The target was the protein component of ribonuclease P from Eubacteriales.

Target sequence: MTKFNSVKKNNDFKIIYKNGKVKANNLLVMYVINKENISLDDKDNIMYPLIKDKNNREKNRIGISASKKVGNSVVRHRVTRLLRECFRLNEKKFKYKADIVVVAKKEIYGKEYKEVLSAFLNLCKRHELI

Starting minibinder, 71 residues: DEEIDDLVIDGQPAVLVKSAETAKKYLDRLRAAGYELKQIRPGYVEVYKDGKLIMLFILESDDEEMAKLIN

In silico complex, binder last:
Amino acid sequence: MTKFNSVKKNNDFKIIYKNGKVKANNLLVMYVINKENISLDDKDNIMYPLIKDKNNREKNRIGISASKKVGNSVVRHRVTRLLRECFRLNEKKFKYKADIVVVAKKEIYGKEYKEVLSAFLNLCKRHELI
Amino acid sequence: DEEIDDLVIDGQPAVLVKSAETAKKYLDRLRAAGYELKQIRPGYVEVYKDGKLIMLFILESDDEEMAKLIN
């Protein structure tokens, strides 16, 4: 019901950081890999691990990073929860299947859901996800 | 400078730069100061000192053609 698909493996995060297109605004950095651009026939592609599992291949996934620069653990948990909600409610609008990683910048401290959502959607639009 | 963001990426200090011109100037200064640079892909550079990775240097992807000019 409230489920969403997350990037969990450290190696998947590293692949996304090293190979994803990156855009930023004042609150967030967003990395995006369009999984529809990864060939199933090219098992030597460094991004192949992202599509090897059919379940992962067919779903959008989000990874969230909030370092100690953002705040204490309570602040980081809140930021993570806000970003998960942004993804959960809007990923059905995505024009392609994507793995995304969102890195919270320190400026997100104290921001309300509306502001975080605006920043999230801004980057989704710039990435042509919506 | 609003063209440079200080971040933490993959557990490493990172600098995100929006223009290739600023990126080239910054990397030239690091190179002149004796840091070792390893380009992982256009616009993604690992910066080393004494063999130790100390930071990441990243260019926003919209400038992919200009990213190939960074080495």
């Amino acid at each position: 019901m409230t489920k969403f698909n997350s990037v969990k493996k450290n190696n998947d995060f590293k692949i996304i950081y090293k190979n994803g297109k990156v855009k930023a605004n004042n609150l967030l950095v967003m990395y995006v890999i369009n999984k529809e651009n990864i060939s199933l026939d090219d098992k030597d592609n460094i991004m192949y691990p992202l599509i090897k599992d059919k379940n992962n291949r067919e779903k959008n996934r989000i990874g969230i990073s909030a370092s100690k620069k953002v705040g204490n653990s309570v602040v980081r948990h809140r930021v993570t929860r806000l970003l998960r909600e942004c993804f959960r409610l809007n990923e059905k609008k995505f024009k392609y299947k994507a793995d995304i990683v969102v890195v919270a910048k320190k400026e997100i401290y104290g921001k309300e859901y509306k502001e975080v959502l605006s920043a999230f959607l801004n980057l989704c639009k710039r990435h042509e996800l919506i | 400078d609003e063209e440079i963001d200080d971040l933490v990426i993959d557990g490493q200090p990172a600098v995100l730069v929006k223009s290739a011109e600023t990126a080239k100037k910054y990397l030239d200064r690091l190179r002149a100061a004796g840091y070792e640079l390893k380009q992982i892909r256009p616009g993604y550079v690992e910066v080393y000192k004494d063999g130790k990775l100390i930071m990441l240097f990243i260019l926003e992807s919209d400038d992919e053609e200009m990213a190939k000019l960074i080495n």

All structures were computed, and the effect of each swap was judged from those predictions rather than measured.

The first design combined the binder swaps I9L, L16Y, I58W and S61Y, and ranked lower than the start. Binder I9 had rested against target Y17, Y31 and V103, and binder L16 against target V29. The three new aromatic rings may have crowded the interface, but the complex could not be modelled reliably and no single swap could be blamed.

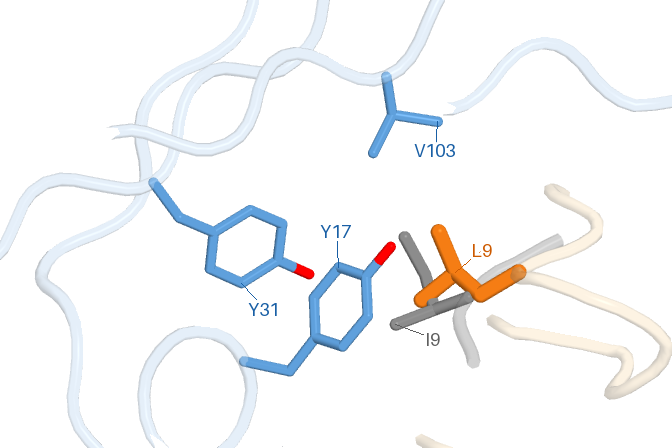
I9L is overlaid on the earlier pose near target Y17, Y31 and V103, with the old side chain gray, the new one orange and target residues blue. Dashes in these pictures mark polar contacts in a single prediction; the text follows the consensus of the predictions, so the two can differ.

I40L, Y44I, I58V and E64N together were predicted to destabilize the starting complex. Binder I40 and Y44 had leaned on target K18, and binder E64 had formed a salt bridge with target K21. Losing that charge or the tyrosine ring could have mattered, although the new contacts were uncertain.

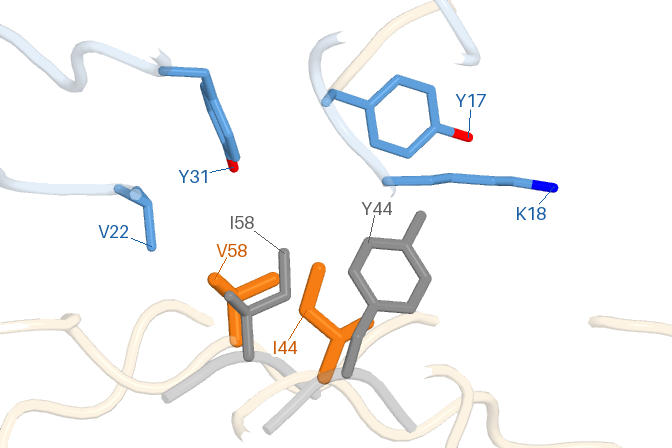
Y44I and I58V are shown with target Y17, K18, V22 and Y31.

D10L alone ranked about level with the start, which remained the current lead. In this binder loop, aspartate had paired with target K14 and touched target Y17. Leucine lay against both, while binder I9 lost contact with target Y31. Nonpolar contact apparently made up for the missing salt bridge.

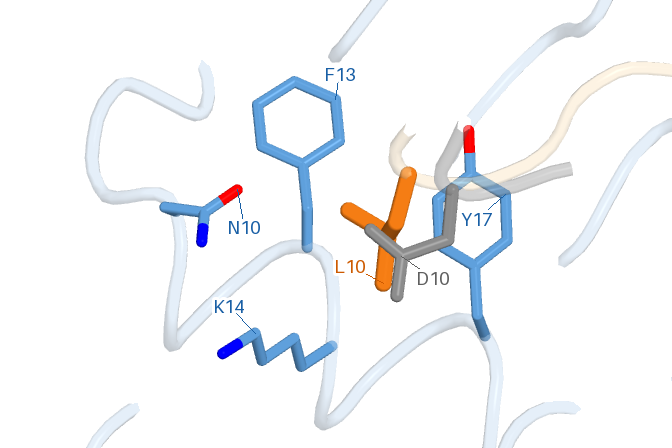
D10L is shown with target N10, F13, K14 and Y17.

A design carrying I9V, D10E, E60R and S61D ranked worse than the start and had no dependable placement. Binder E60 had made a salt bridge with target R126 and a hydrogen bond to the backbone of target A24. Arginine there would face a like charge, one plausible cause among the four swaps.

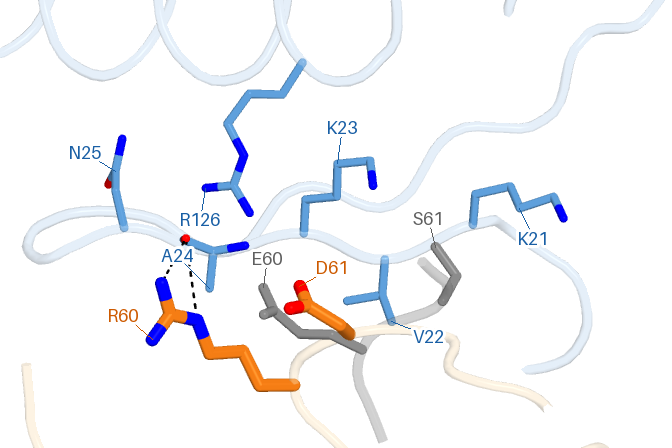
E60R and S61D appear beside target K21 through N25 and R126.

Pairing V8A with R41H was expected to hurt the starting design. Binder V8, in the first strand, had contacted target S67 and K69, while binder R41 had hydrogen-bonded to the target backbone at K18 and G20. The shorter replacements may have failed to reach these partners, though no trustworthy pose was available to confirm it.

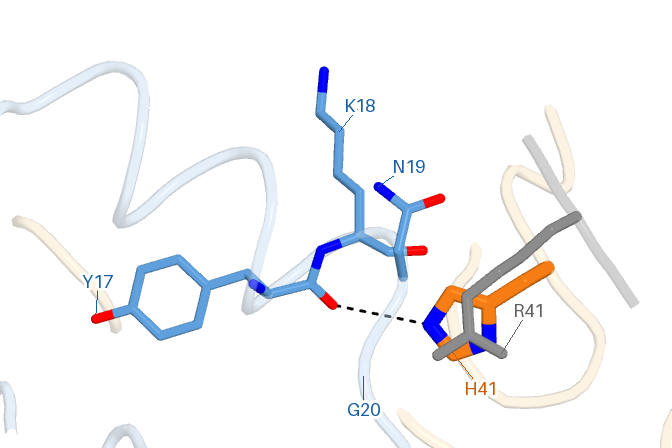
R41H is shown with target Y17, K18, N19 and G20.

L16K with E60R ranked below the start, leaving the binder's position uncertain. One swap placed a charge where leucine had met the hydrophobic target V29, and the other reversed the charge facing target R126. Either could have been unfavorable on this basic surface.

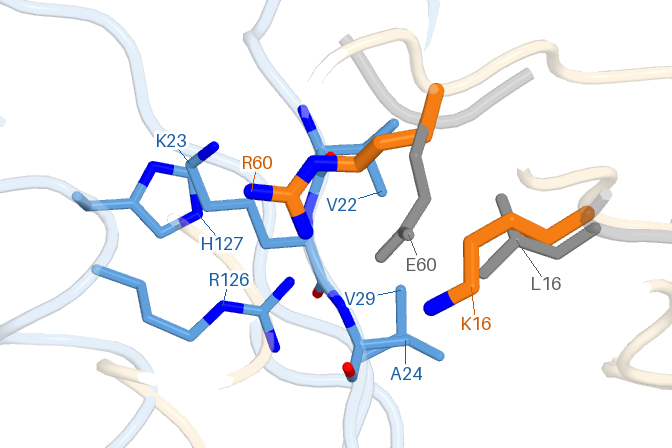
E60R and L16K are overlaid on the earlier pose near target K23, A24, V29 and R126.

Y44R, in the binder's fourth strand, was predicted to stabilize the complex, and this design became the current lead. Tyrosine had rested on target K18, whereas arginine donated a hydrogen bond to the backbone of target G20. Binder R41 gave up its own bond to that glycine and its contact with target N19. Reaching a backbone carbonyl may explain how a positive side chain suited a lysine-rich patch.

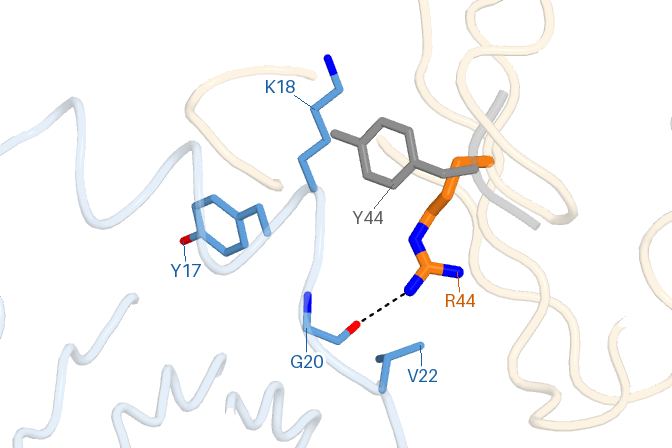
Y44R is shown with target Y17, K18, G20 and V22.

E60R, made alone on the current lead, ranked far lower and yielded no credible pose. Glutamate had lain against target K23 and A24, bonded to the latter's backbone and paired with target R126. This isolated swap suggested that the binder loop needed an acidic hydrogen-bond acceptor between those basic residues.

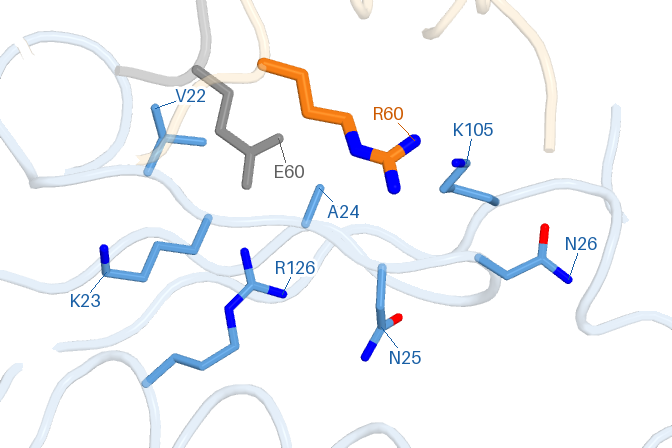
E60R appears among target V22 through N26, K105 and R126.

D1Y with V8F was expected to hurt greatly. Binder D1 had made no lasting target contact, whereas binder V8 had sat against target S67 and K69. A phenyl ring may have been too bulky there, but the geometry was unresolved and the swaps were not tested separately.

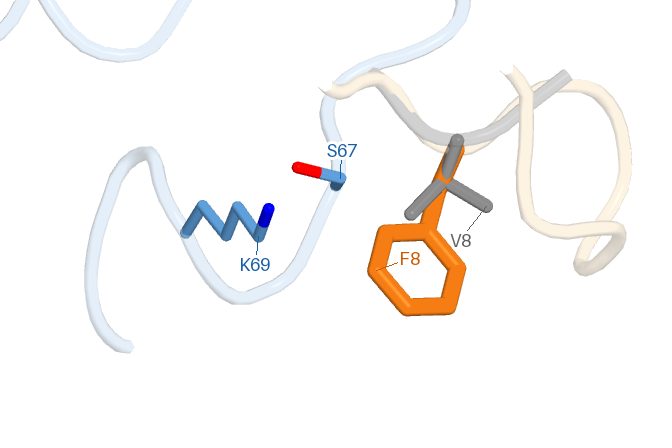
V8F is shown with target S67 and K69.

The design with D10N and L56V ranked far worse than the current lead and could not be placed with confidence. Asparagine removed the charge that had paired with target K14, while binder L56 had lacked a steady partner. Since D10L had shed the same charge harmlessly, the salt bridge alone seemed an insufficient explanation.

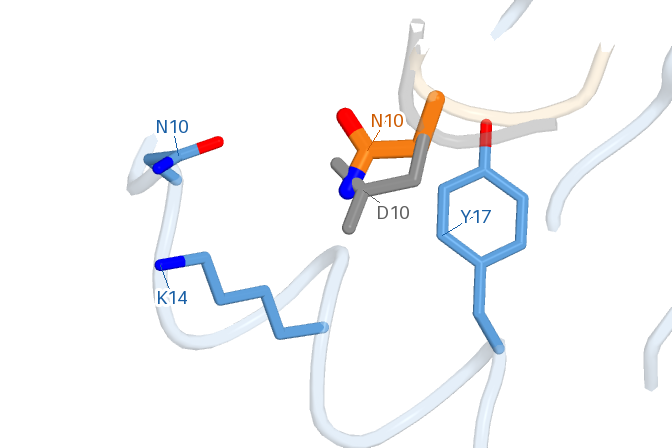
D10N is shown with target N10, K14 and Y17.

D6L and L16E were predicted to destabilize the complex severely. Binder D6 had only grazed target K69, but binder L16 had covered target V29. No reliable pose emerged, although the cost of burying a charge against valine would fit both this design and the one containing L16K.

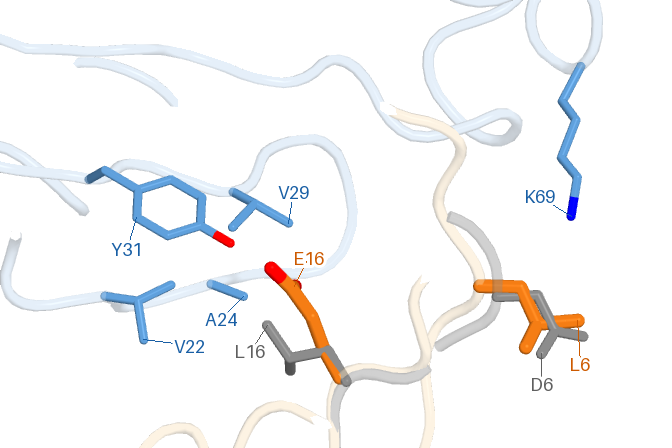
L16E and D6L are overlaid on the earlier pose near target V22, A24, V29, Y31 and K69.

Combining D6K, I40V, L59F and E60K gave a design that ranked much lower, with no settled arrangement. The first three positions had only brushed the target. Lysine at binder position 60 repeated the charge reversal opposite target R126, making it the likeliest contributor.

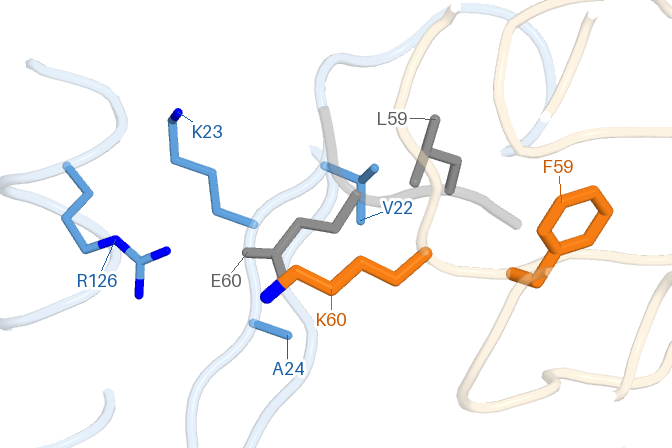
E60K and L59F appear beside target V22, K23, A24 and R126.

D10N, R41K, Y48R and A67Y were together expected to hurt substantially. Binder D10 had paired with target K14 and binder R41 had bonded to the backbone of target K18, while the other two positions had no persistent target contacts. Weakening both polar links might have been responsible, but the new interface was too uncertain to tell.

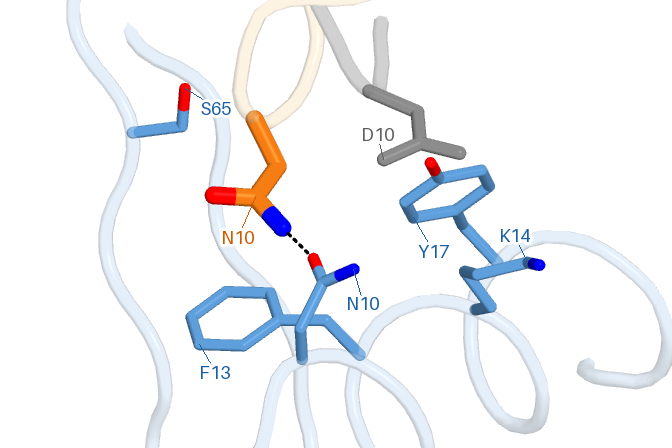
D10N is shown with target N10, F13, K14, Y17 and S65.

The design with D10L, A14N, I40Y and I58S ranked far higher and became the current lead. Binder L10 settled against target N10 and F13, and binder Y40 both lay along target K18 and hydrogen-bonded to its backbone. Binder N14 and S58 made only glancing contacts. Elsewhere, binder L16 reached target V22, binder R41 regained target N19 and binder E46 formed a salt bridge with target K18, while binder V8 left target S67 and K69. A closer fit along the target helix probably helped, but no swap could be credited alone, and D10L by itself had earlier been neutral.

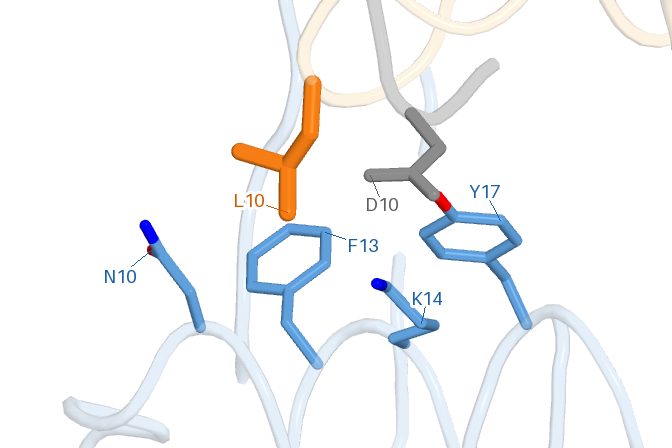
D10L appears beside target N10, F13, K14 and Y17.

I9A with E60P ranked far worse than this new lead and gave no convincing pose. Binder I9 had nestled among target F13, Y17, Y31 and V103, a hydrophobic cluster that alanine would probably underfill. Proline, in turn, could not reproduce glutamate's bonds to target A24 and R126.

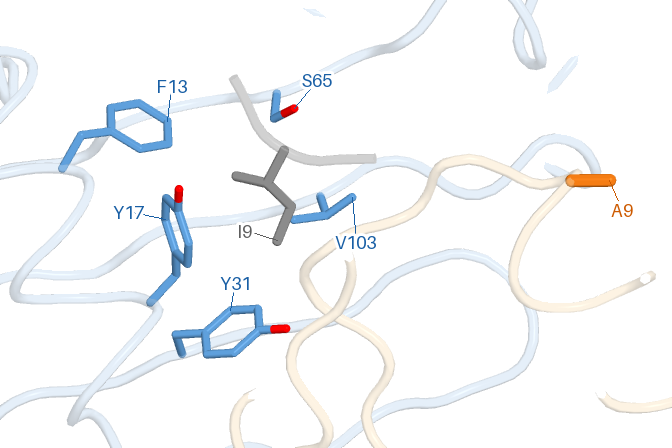
I9A is overlaid on the earlier pose near target F13, Y17, Y31, S65 and V103.

L53Y and F57V, both in the binder's fifth strand, were predicted to stabilize the complex and were carried forward. Neither position held a steady target contact before or after, so direct interactions did not explain the gain. Binder V8 recovered target S67 and binder L10 added target K14, perhaps through a small adjustment of the sheet.

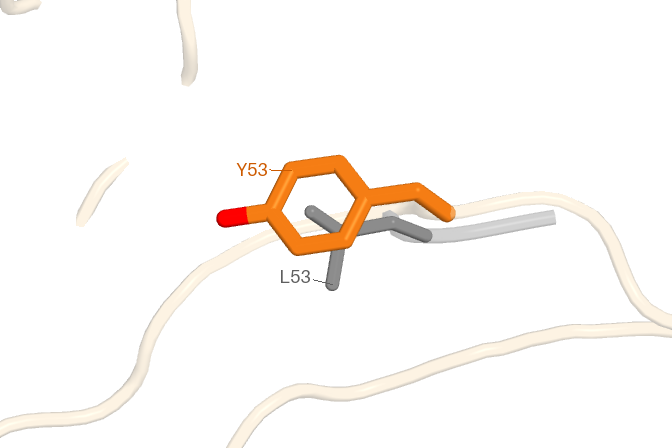
L53Y is shown with no target residue close enough to be drawn.

R44W ranked far lower than the current lead and was not kept. Arginine had hydrogen-bonded to the target backbone at K18 and G20, whereas tryptophan rested against target K18 and V22. Its neighbors traded hydrogen-bond partners, binder Y40 moving to target N19 and binder R41 to the backbone of target K18. As with the original tyrosine, aromatic contact seemed a poor substitute for arginine's backbone bonds.

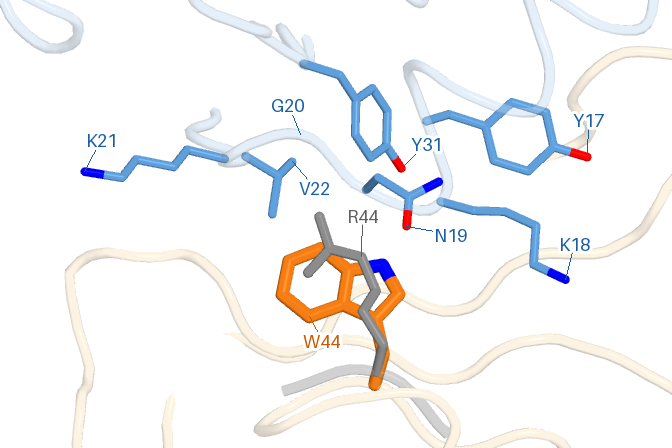
R44W is shown with target Y17 through V22 and Y31.

The best design carried D10L, A14N, I40Y, Y44R, L53Y, F57V and I58S. It ranked far higher than the start, and its interface was predicted with confidence.

Final sequence: DEEIDDLVILGQPNVLVKSAETAKKYLDRLRAAGYELKQYRPGRVEVYKDGKYIMLVSLESDDEEMAKLIN

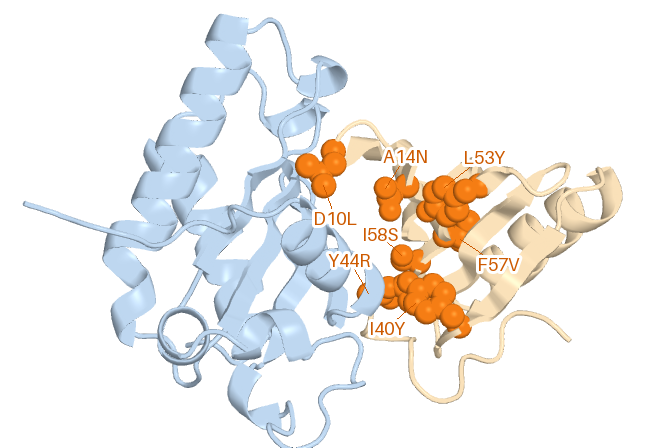
The final complex is shown with the target pale blue, the binder pale orange and side chains that differ from the start as orange spheres.

Overall, the predictions favored a hydrophobic center flanked by polar anchors. Binder I9 filled the cluster of target F13, Y17, Y31 and V103, binder L7 and L16 covered target V29, and binder L10 lay along the target helix. The anchors best supported by single swaps were glutamate at binder position 60, engaging target A24 and R126, and arginine at binder position 44, bonding to the target backbone at K18 and G20. Binder Y40 and R41 added hydrogen bonds to target K18 and N19, while the acidic binder residues D5, E46 and D62 paired with target K105, K18 and K23, respectively, the last also reaching target R126.

The predictions most clearly disfavored a positive charge at binder position 60 and an aromatic ring at 44. Charging position 16, shrinking I9 and resizing V8 also appeared best avoided in the binder, although that evidence came only from combined swaps.